User: The target is a bacterial DUF971 domain-containing protein, and the binder is a nanobody.

Target sequence: MDPKQIDTDDQGRLRISWKDGQTTHYTPRQLRLACPCAQCVEEWTGAKLLDPDTVPENILLLETELVGRYALNFKWSDFHSTGIFSFDMLRRMAGLEP

Starting nanobody: QVQLVETGGGLVQAGGSLRLSCVASGGSVIIKAMGWFRQAPGKERDFVAGIVIRSGSTYYQDSVKGRFTISRDNAKNTVYLQMNSLKPEDTAVYYCKALVRRYGRGDKAYFVWGRGTLVTVSS

Co-folded model of the target and the binder:
């Protein structure tokens, strides 16, 4: 399912309006803790490498960028930027079908 | 092309203070965030402190909280790191890092590193 619009709400959350009419919201901390990159998740086991205690409670989402036509990349205020969040992943995080 | 230049490193006795500066120059850019990392011999670069330019929010590694203060001068595109109560374990090369965006349609934000400044804290 493709997004129709991607923006940030007045609370600093990522907001996605989907073409099926659904709207989802994600806090910066929710996204940061879920980062799927090789620095945050061990590739072979799927074990979390990221220590949640190293992620500030006040973490901010500084930049959102499209990756191809299928995903987003984020830059956070802790200077992390290596995660690729597919739209399928973002829908599953919100309890929606891909 | 944006360049970051660090100054203020040097040798200081334990318990002393130093103030690092990082000046951003070059290019027509918006600076979104600036921060400091450090690399001790044989170690990876570790985050020390950061500041988000628009909001002014500051972030610190736990081991430096209460001792180090990050600040900025908007007019000079400069970020400072005031380091107080220095310890031998603070000895490292300190690097400035910035998240910048060039003016222009479609430009993406990217990171820039400085060349580093050496801080040595003797016992």
């Amino acid at each position: 399912m493709d997004p129709k619009q991607i923006d940030t709400d007045d609370q600093g959350r990522l907001r996605i309006s989907w073409k099926d009419g659904q709207t989802t919201h994600y806090t910066p901390r929710q996204l940061r803790l879920a980062c799927p990159c090789a620095q945050c998740v061990e590739e072979w086991t799927g074990a979390k490498l990221l220590d949640p205690d190293t992620v500030p409670e006040n973490i901010l989402l500084l930049e959102t960028e499209l990756v191809g036509r299928y995903a987003l990349n984020f830059k956070w205020s802790d200077f992390h930027s290596t995660g690729i969040f597919s739209f399928d992943m973002l829908r599953r995080m919100a309890g929606l079908e891909p | 092309q944006v360049q970051l230049v660090e100054t203020g490193g040097g040798l200081v006795q334990a318990g002393g203070s130093l103030r690092l500066s990082c000046v951003a120059s070059g290019g027509s850019v918006i600076i979104k965030a600036m921060g400091w990392f450090r690399q001790a011999p044989g170690k990876e670069r570790d985050f020390v402190a950061g500041i988000v330019i628009r909001s002014g929010s500051t972030y610190y590694q736990d081991s430096v909280k209460g001792r180090f203060t990050i600040s900025r001068d908007n007019a000079k595109n400069t970020v400072y790191l005031q380091m107080n109560s220095l310890k031998p374990e603070d000895t490292a090369v300190y690097y400035c890092k910035a998240l910048v965006r060039r003016y222009g349609r479609g430009d993406k934000a990217y990171f820039v590193w400085g060349r580093g400044t050496l801080v040595t804290v003797s016992s």

What is the site like?

Expert: The modelled site combines target strand residues, including L62, E63, E65 and K75, with loop residues such as P56, N58, L60, S77 and F79. It offers both hydrophobic and charged side chains. Every structure and outcome here is a computed view of the interface, not a laboratory measurement. Numbering runs sequentially along each chain rather than following an antibody scheme, and each mutant is compared with the template, meaning the best design so far.

User: What does S55->V in the binder's CDR2 do?

Expert: It gives a large predicted gain and becomes the template. Serine only grazes target L60, and valine does the same. A nonpolar side chain may suit the neighborhood of a leucine better than a hydroxyl does, but the contacts do not explain the size of the gain.

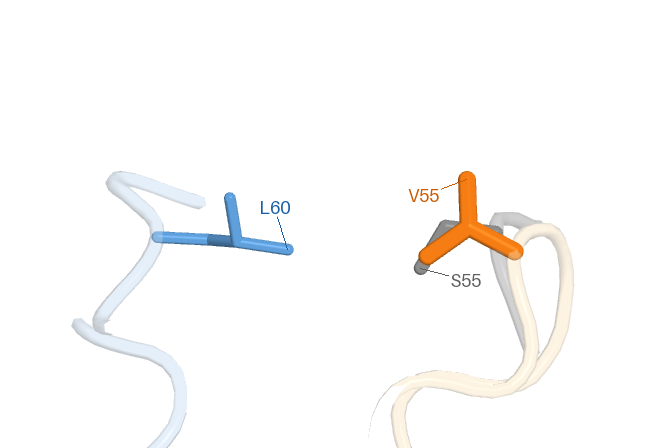
S55->V is shown with target L60, with the old side chain gray, the new one orange and target residues blue. The close-ups each come from a single predicted structure, whose polar contacts are dashed; the text goes by what most predictions agree on, which may be fewer bonds.

User: How about A33->W in CDR1?

Expert: This edit is computed to be strongly unfavorable. Alanine rests against target F79, whereas the tryptophan mutant cannot be placed on the target with confidence. Its large, rigid ring system may not fit the space available.

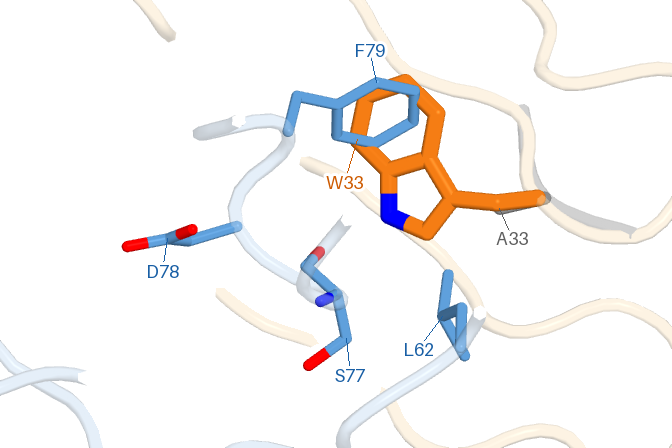
A33->W is overlaid on the template's pose, with target L62, S77, D78 and F79.

User: And A33->L?

Expert: That is a large predicted gain, so the template now carries S55->V/A33->L. Leucine keeps the contact with target F79 and also reaches L62 and S77, suggesting that it fills a partly hydrophobic gap left by alanine. Elsewhere, binder A109 gains a backbone hydrogen bond to target E65, while binder F111 loses contact with target S81.

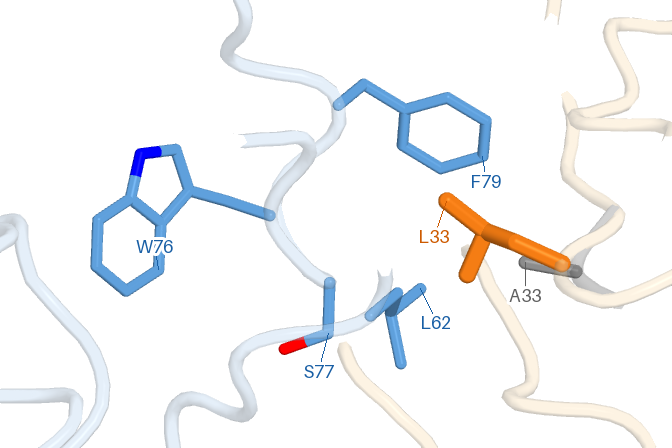
A33->L is shown with target L62, W76, S77 and F79.

User: What happens with R102->Y in CDR3?

Expert: The prediction is essentially unchanged, and the template keeps arginine. Neither side chain has a lasting contact with the target, which may be why trading a charge for an aromatic ring matters so little here.

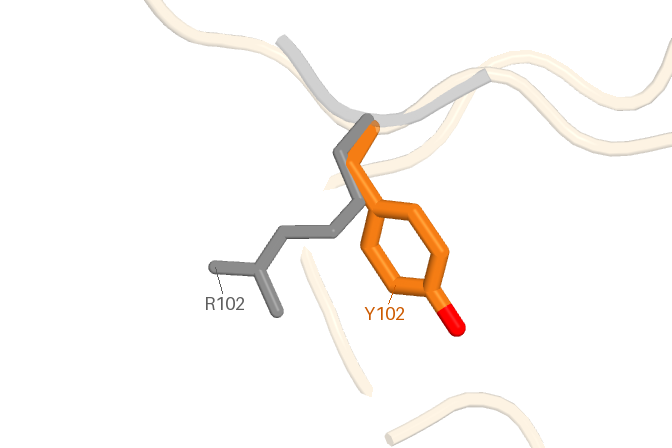
R102->Y is shown with no target residue close enough to draw.

User: What about K108->N, in the same loop?

Expert: The result is a large predicted loss. Lysine lies against target E65, but asparagine makes no consistent contact with the target. The shorter, neutral side chain probably gives up both reach and a general attraction to the glutamate, although the template shows no salt bridge there.

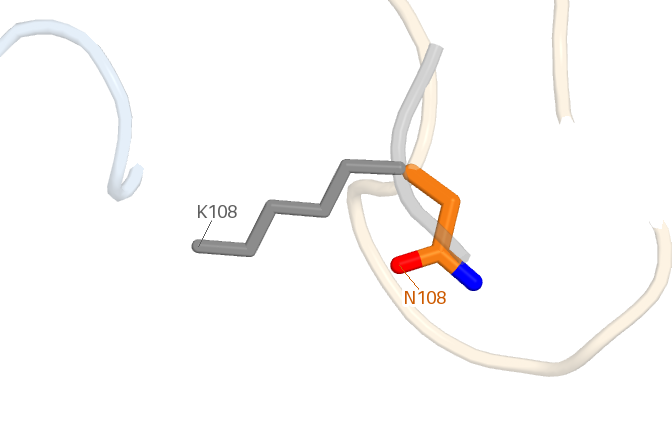
K108->N is shown with the old binder overlaid on the new pose and no target residue close enough to draw.

User: How does Y59->V in CDR2 fare?

Expert: It is computed to be unfavorable. Tyrosine lies across target P56, N58 and S77, hydrogen bonding to the N58 backbone and to S77. Valine retains only the P56 contact. It seems too short to span these loop residues, and its side chain cannot form hydrogen bonds.

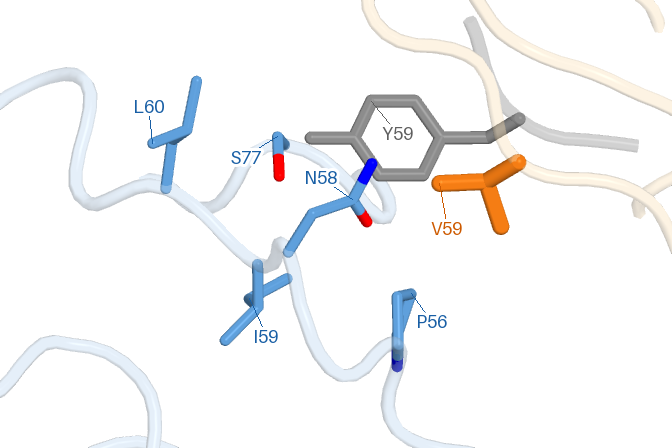
Y59->V is shown with target P56, N58, I59, L60 and S77.

User: What comes of A109->W in CDR3?

Expert: This mutant shows a predicted loss. Alanine touches target E63 and makes a backbone hydrogen bond to E65. Tryptophan still touches E63 and adds a hydrogen bond to it, but the bond to E65 disappears. So do the salt bridge from binder R101 to target E63 and the contact of binder K108 with target E65. The bulky ring appears to gain its own interaction at the expense of the surrounding loop.

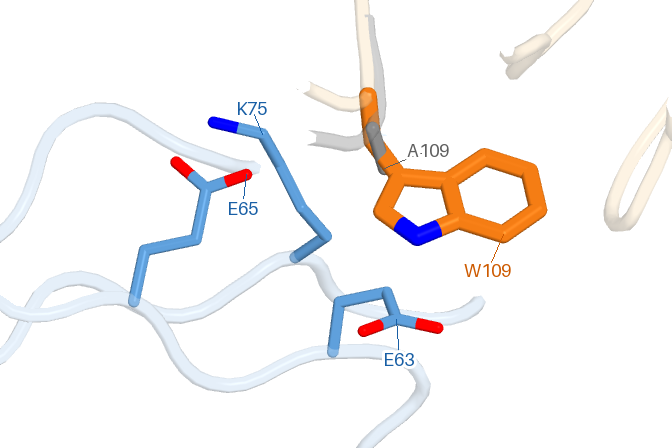
A109->W is shown with target E63, E65 and K75.

User: Back in CDR1, what does L33->K do?

Expert: It is computed to be highly unfavorable. Leucine nestles among target L62, S77 and F79, and with lysine no reliable arrangement of the complex emerges. Burying a charge among those mostly nonpolar neighbors is a likely cost. Taken with alanine and tryptophan, this suggests that the position suits a medium-sized hydrophobic side chain.

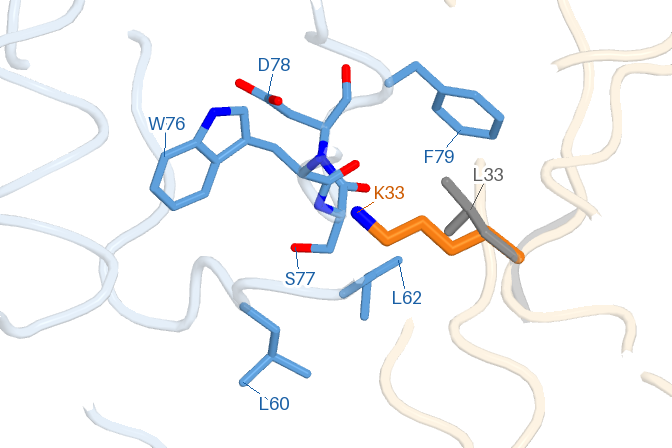
L33->K is overlaid on the template's pose, with target residues including L62, S77 and F79.

User: And its neighbor, with K32->G?

Expert: A large predicted loss follows. Lysine lies against target E63, forms a salt bridge with it and hydrogen bonds to the backbone of target L62. Glycine holds no stable contact with the target. The edit probably removes a polar anchor on the strand, and it may also loosen CDR1.

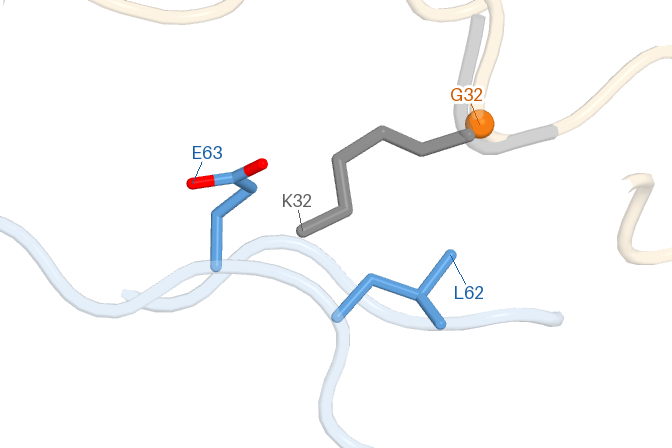
K32->G is shown with target L62 and E63.

User: What is the outcome of K97->N in CDR3?

Expert: It is computed to be strongly unfavorable. Lysine presses against target F79, while the mutant's placement is uncertain. Lysine's long chain can lie along an aromatic ring, and asparagine may be too short and polar to stand in for it.

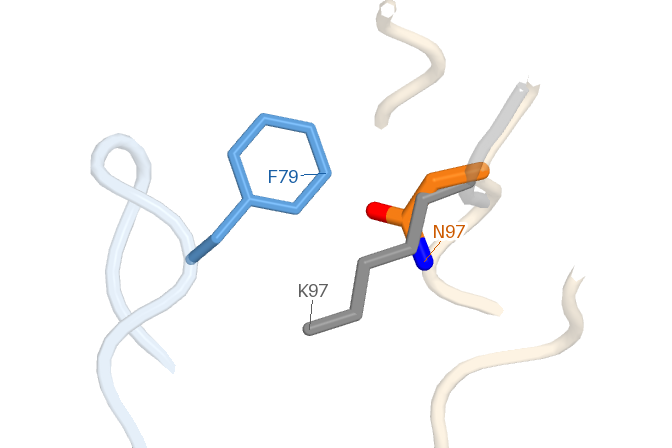
K97->N is overlaid on the template's pose, with target F79.

User: How about T58->I in CDR2?

Expert: The edit is computed to be about neutral, so threonine stays. Both side chains only brush target N58. This binder position seems too peripheral for the change from polar to hydrophobic to register.

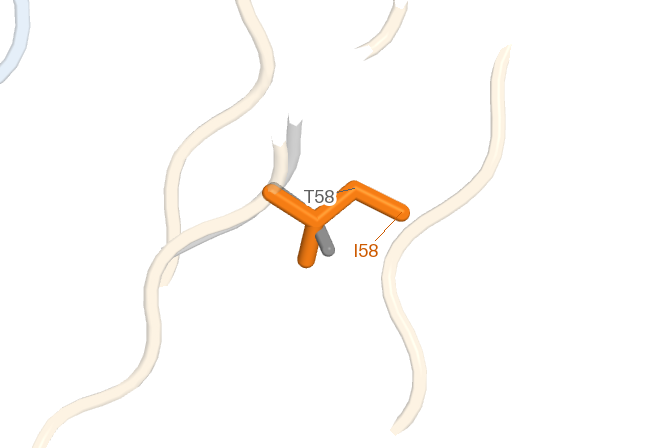
T58->I is shown with no target residue close enough to draw.

User: What does M34->L in CDR1 give?

Expert: It gives a predicted loss. Methionine and leucine each make only marginal contact with target F79, so the contacts do not explain the result. This position usually faces a nanobody's core, where a branched side chain might shift the loop.

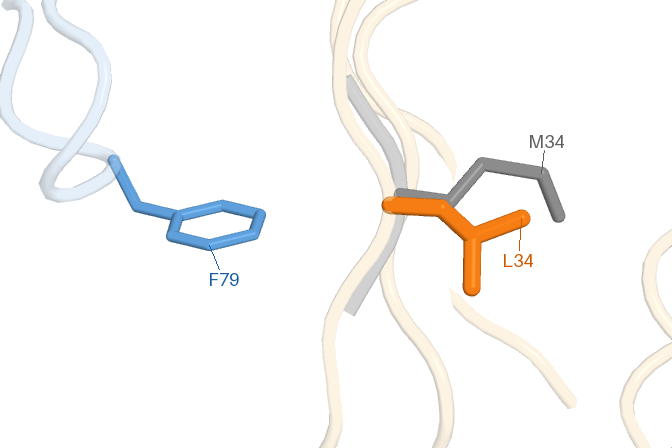
M34->L is shown with target F79.

User: Returning to CDR3, what about K97->L?

Expert: The predicted loss is large. The template's lysine contacts target F79, but the leucine mutant settles into no dependable pose. Since asparagine fares poorly too, a hydrophobic side chain is evidently not the whole requirement. Both replacements lack lysine's length and its positive charge, which can attract an aromatic face, and these mutants do not separate the two properties.

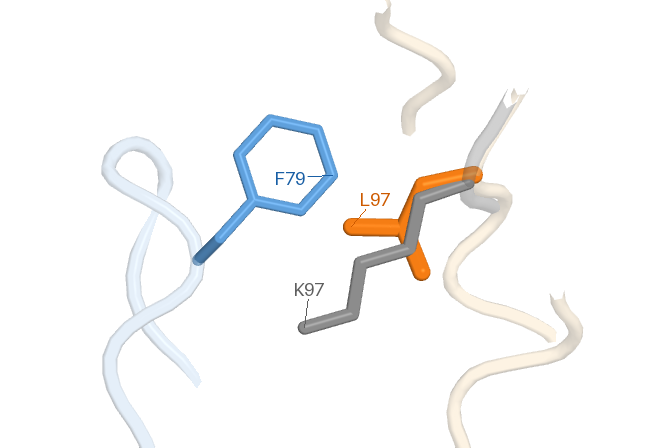
K97->L is overlaid on the template's pose, with target F79.

User: How does F111->W in CDR3 turn out?

Expert: It is computed to be very unfavorable. Phenylalanine sits against target K75 and F79, and with tryptophan the complex is no longer confidently modelled. Both are aromatic, so the size or shape of the ring probably matters in this space.

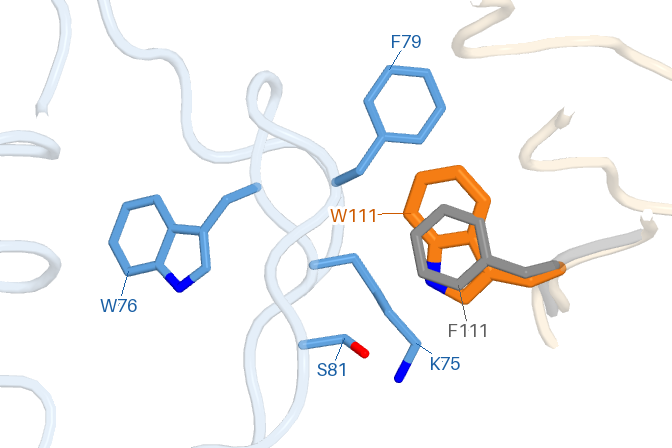
F111->W is overlaid on the template's pose, with target K75, W76, F79 and S81.

User: And L99->D, also in CDR3?

Expert: That brings a large predicted loss. Leucine leans on target L62 and K75, while the aspartate mutant has no well-defined placement. Aspartate could in principle pair with K75, but it removes nonpolar surface and puts a negative charge near target E63, which may outweigh any such attraction.

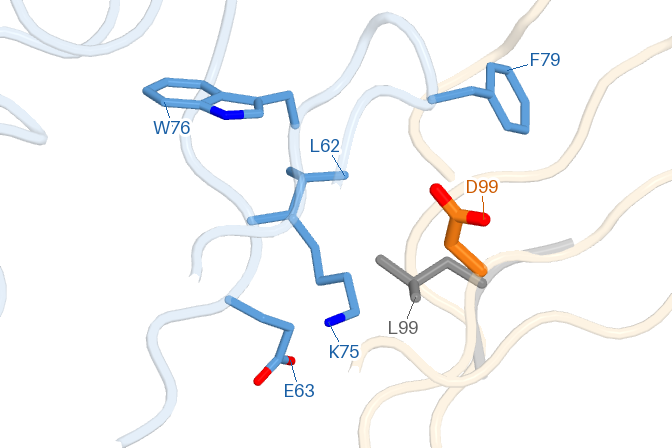
L99->D is overlaid on the template's pose, with target L62, E63, K75, W76 and F79.

User: What happens with G50->V in CDR2?

Expert: This mutant is computed to be strongly unfavorable. Glycine just skims target F79, and valine leaves the binding arrangement unresolved. The absence of a side chain may be what leaves room for the target's ring, so even a residue with little contact can matter.

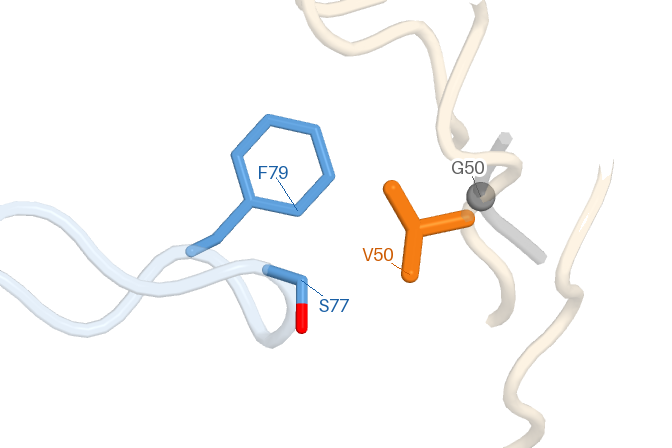
G50->V is shown with target S77 and F79.

User: What does A109->Y in CDR3 do?

Expert: It produces a large predicted loss. Alanine contacts target E63 and makes a backbone hydrogen bond to E65, whereas the tyrosine mutant cannot be positioned reliably. As with tryptophan, an aromatic ring may crowd the loop against the strand, though size alone does not explain why tyrosine fares worse.

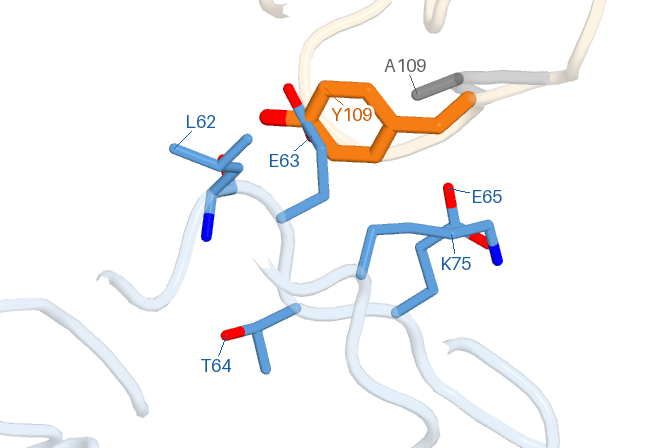
A109->Y is overlaid on the template's pose, with target L62, E63, T64, E65 and K75.

User: Which design is best overall?

Expert: It is the template carrying S55->V/A33->L, a large predicted gain over the start, with a confidently modelled interface.

Final sequence: QVQLVETGGGLVQAGGSLRLSCVASGGSVIIKLMGWFRQAPGKERDFVAGIVIRVGSTYYQDSVKGRFTISRDNAKNTVYLQMNSLKPEDTAVYYCKALVRRYGRGDKAYFVWGRGTLVTVSS

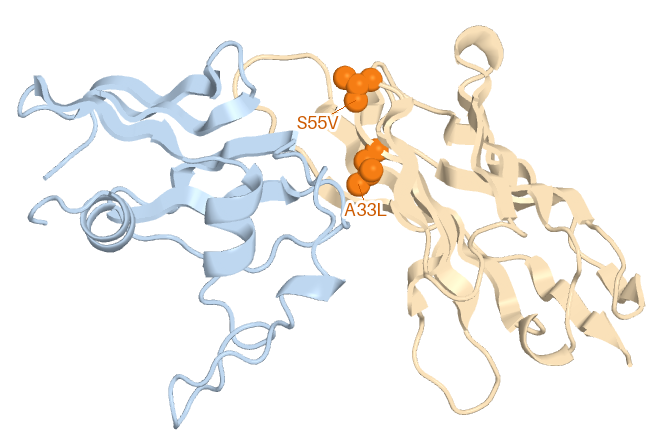
The whole final complex is shown with the target pale blue, the binder pale orange and the side chains changed by S55->V/A33->L as orange spheres.

User: What does this target want from a binder?

Expert: The predictions favor a close-fitting, mostly hydrophobic enclosure for target F79, formed by binder L33, K97, F111 and the unedited framework residues F37 and F47. In the binder, they favor a medium-sized aliphatic side chain at 33, lysine at 97, phenylalanine over tryptophan at 111 and glycine at 50.

Along the target strands, they favor the binder's positively charged K32 and K108 beside target E63 and E65, nonpolar L99 against target L62 and K75, and a small A109. Binder R101 also pairs with target E63, though no mutant tests it directly. At the target loops, binder Y59 supplies both a broad ring and hydrogen bonds. Binder V55 and M34 are preferred for reasons the contacts leave open, while positions 58 and 102 are indifferent to the edits tried.

The predictions argue against added bulk at binder positions 50, 109 and 111, tryptophan or lysine at 33, an acidic residue at 99, and shorter side chains at 32, 59, 97 and 108.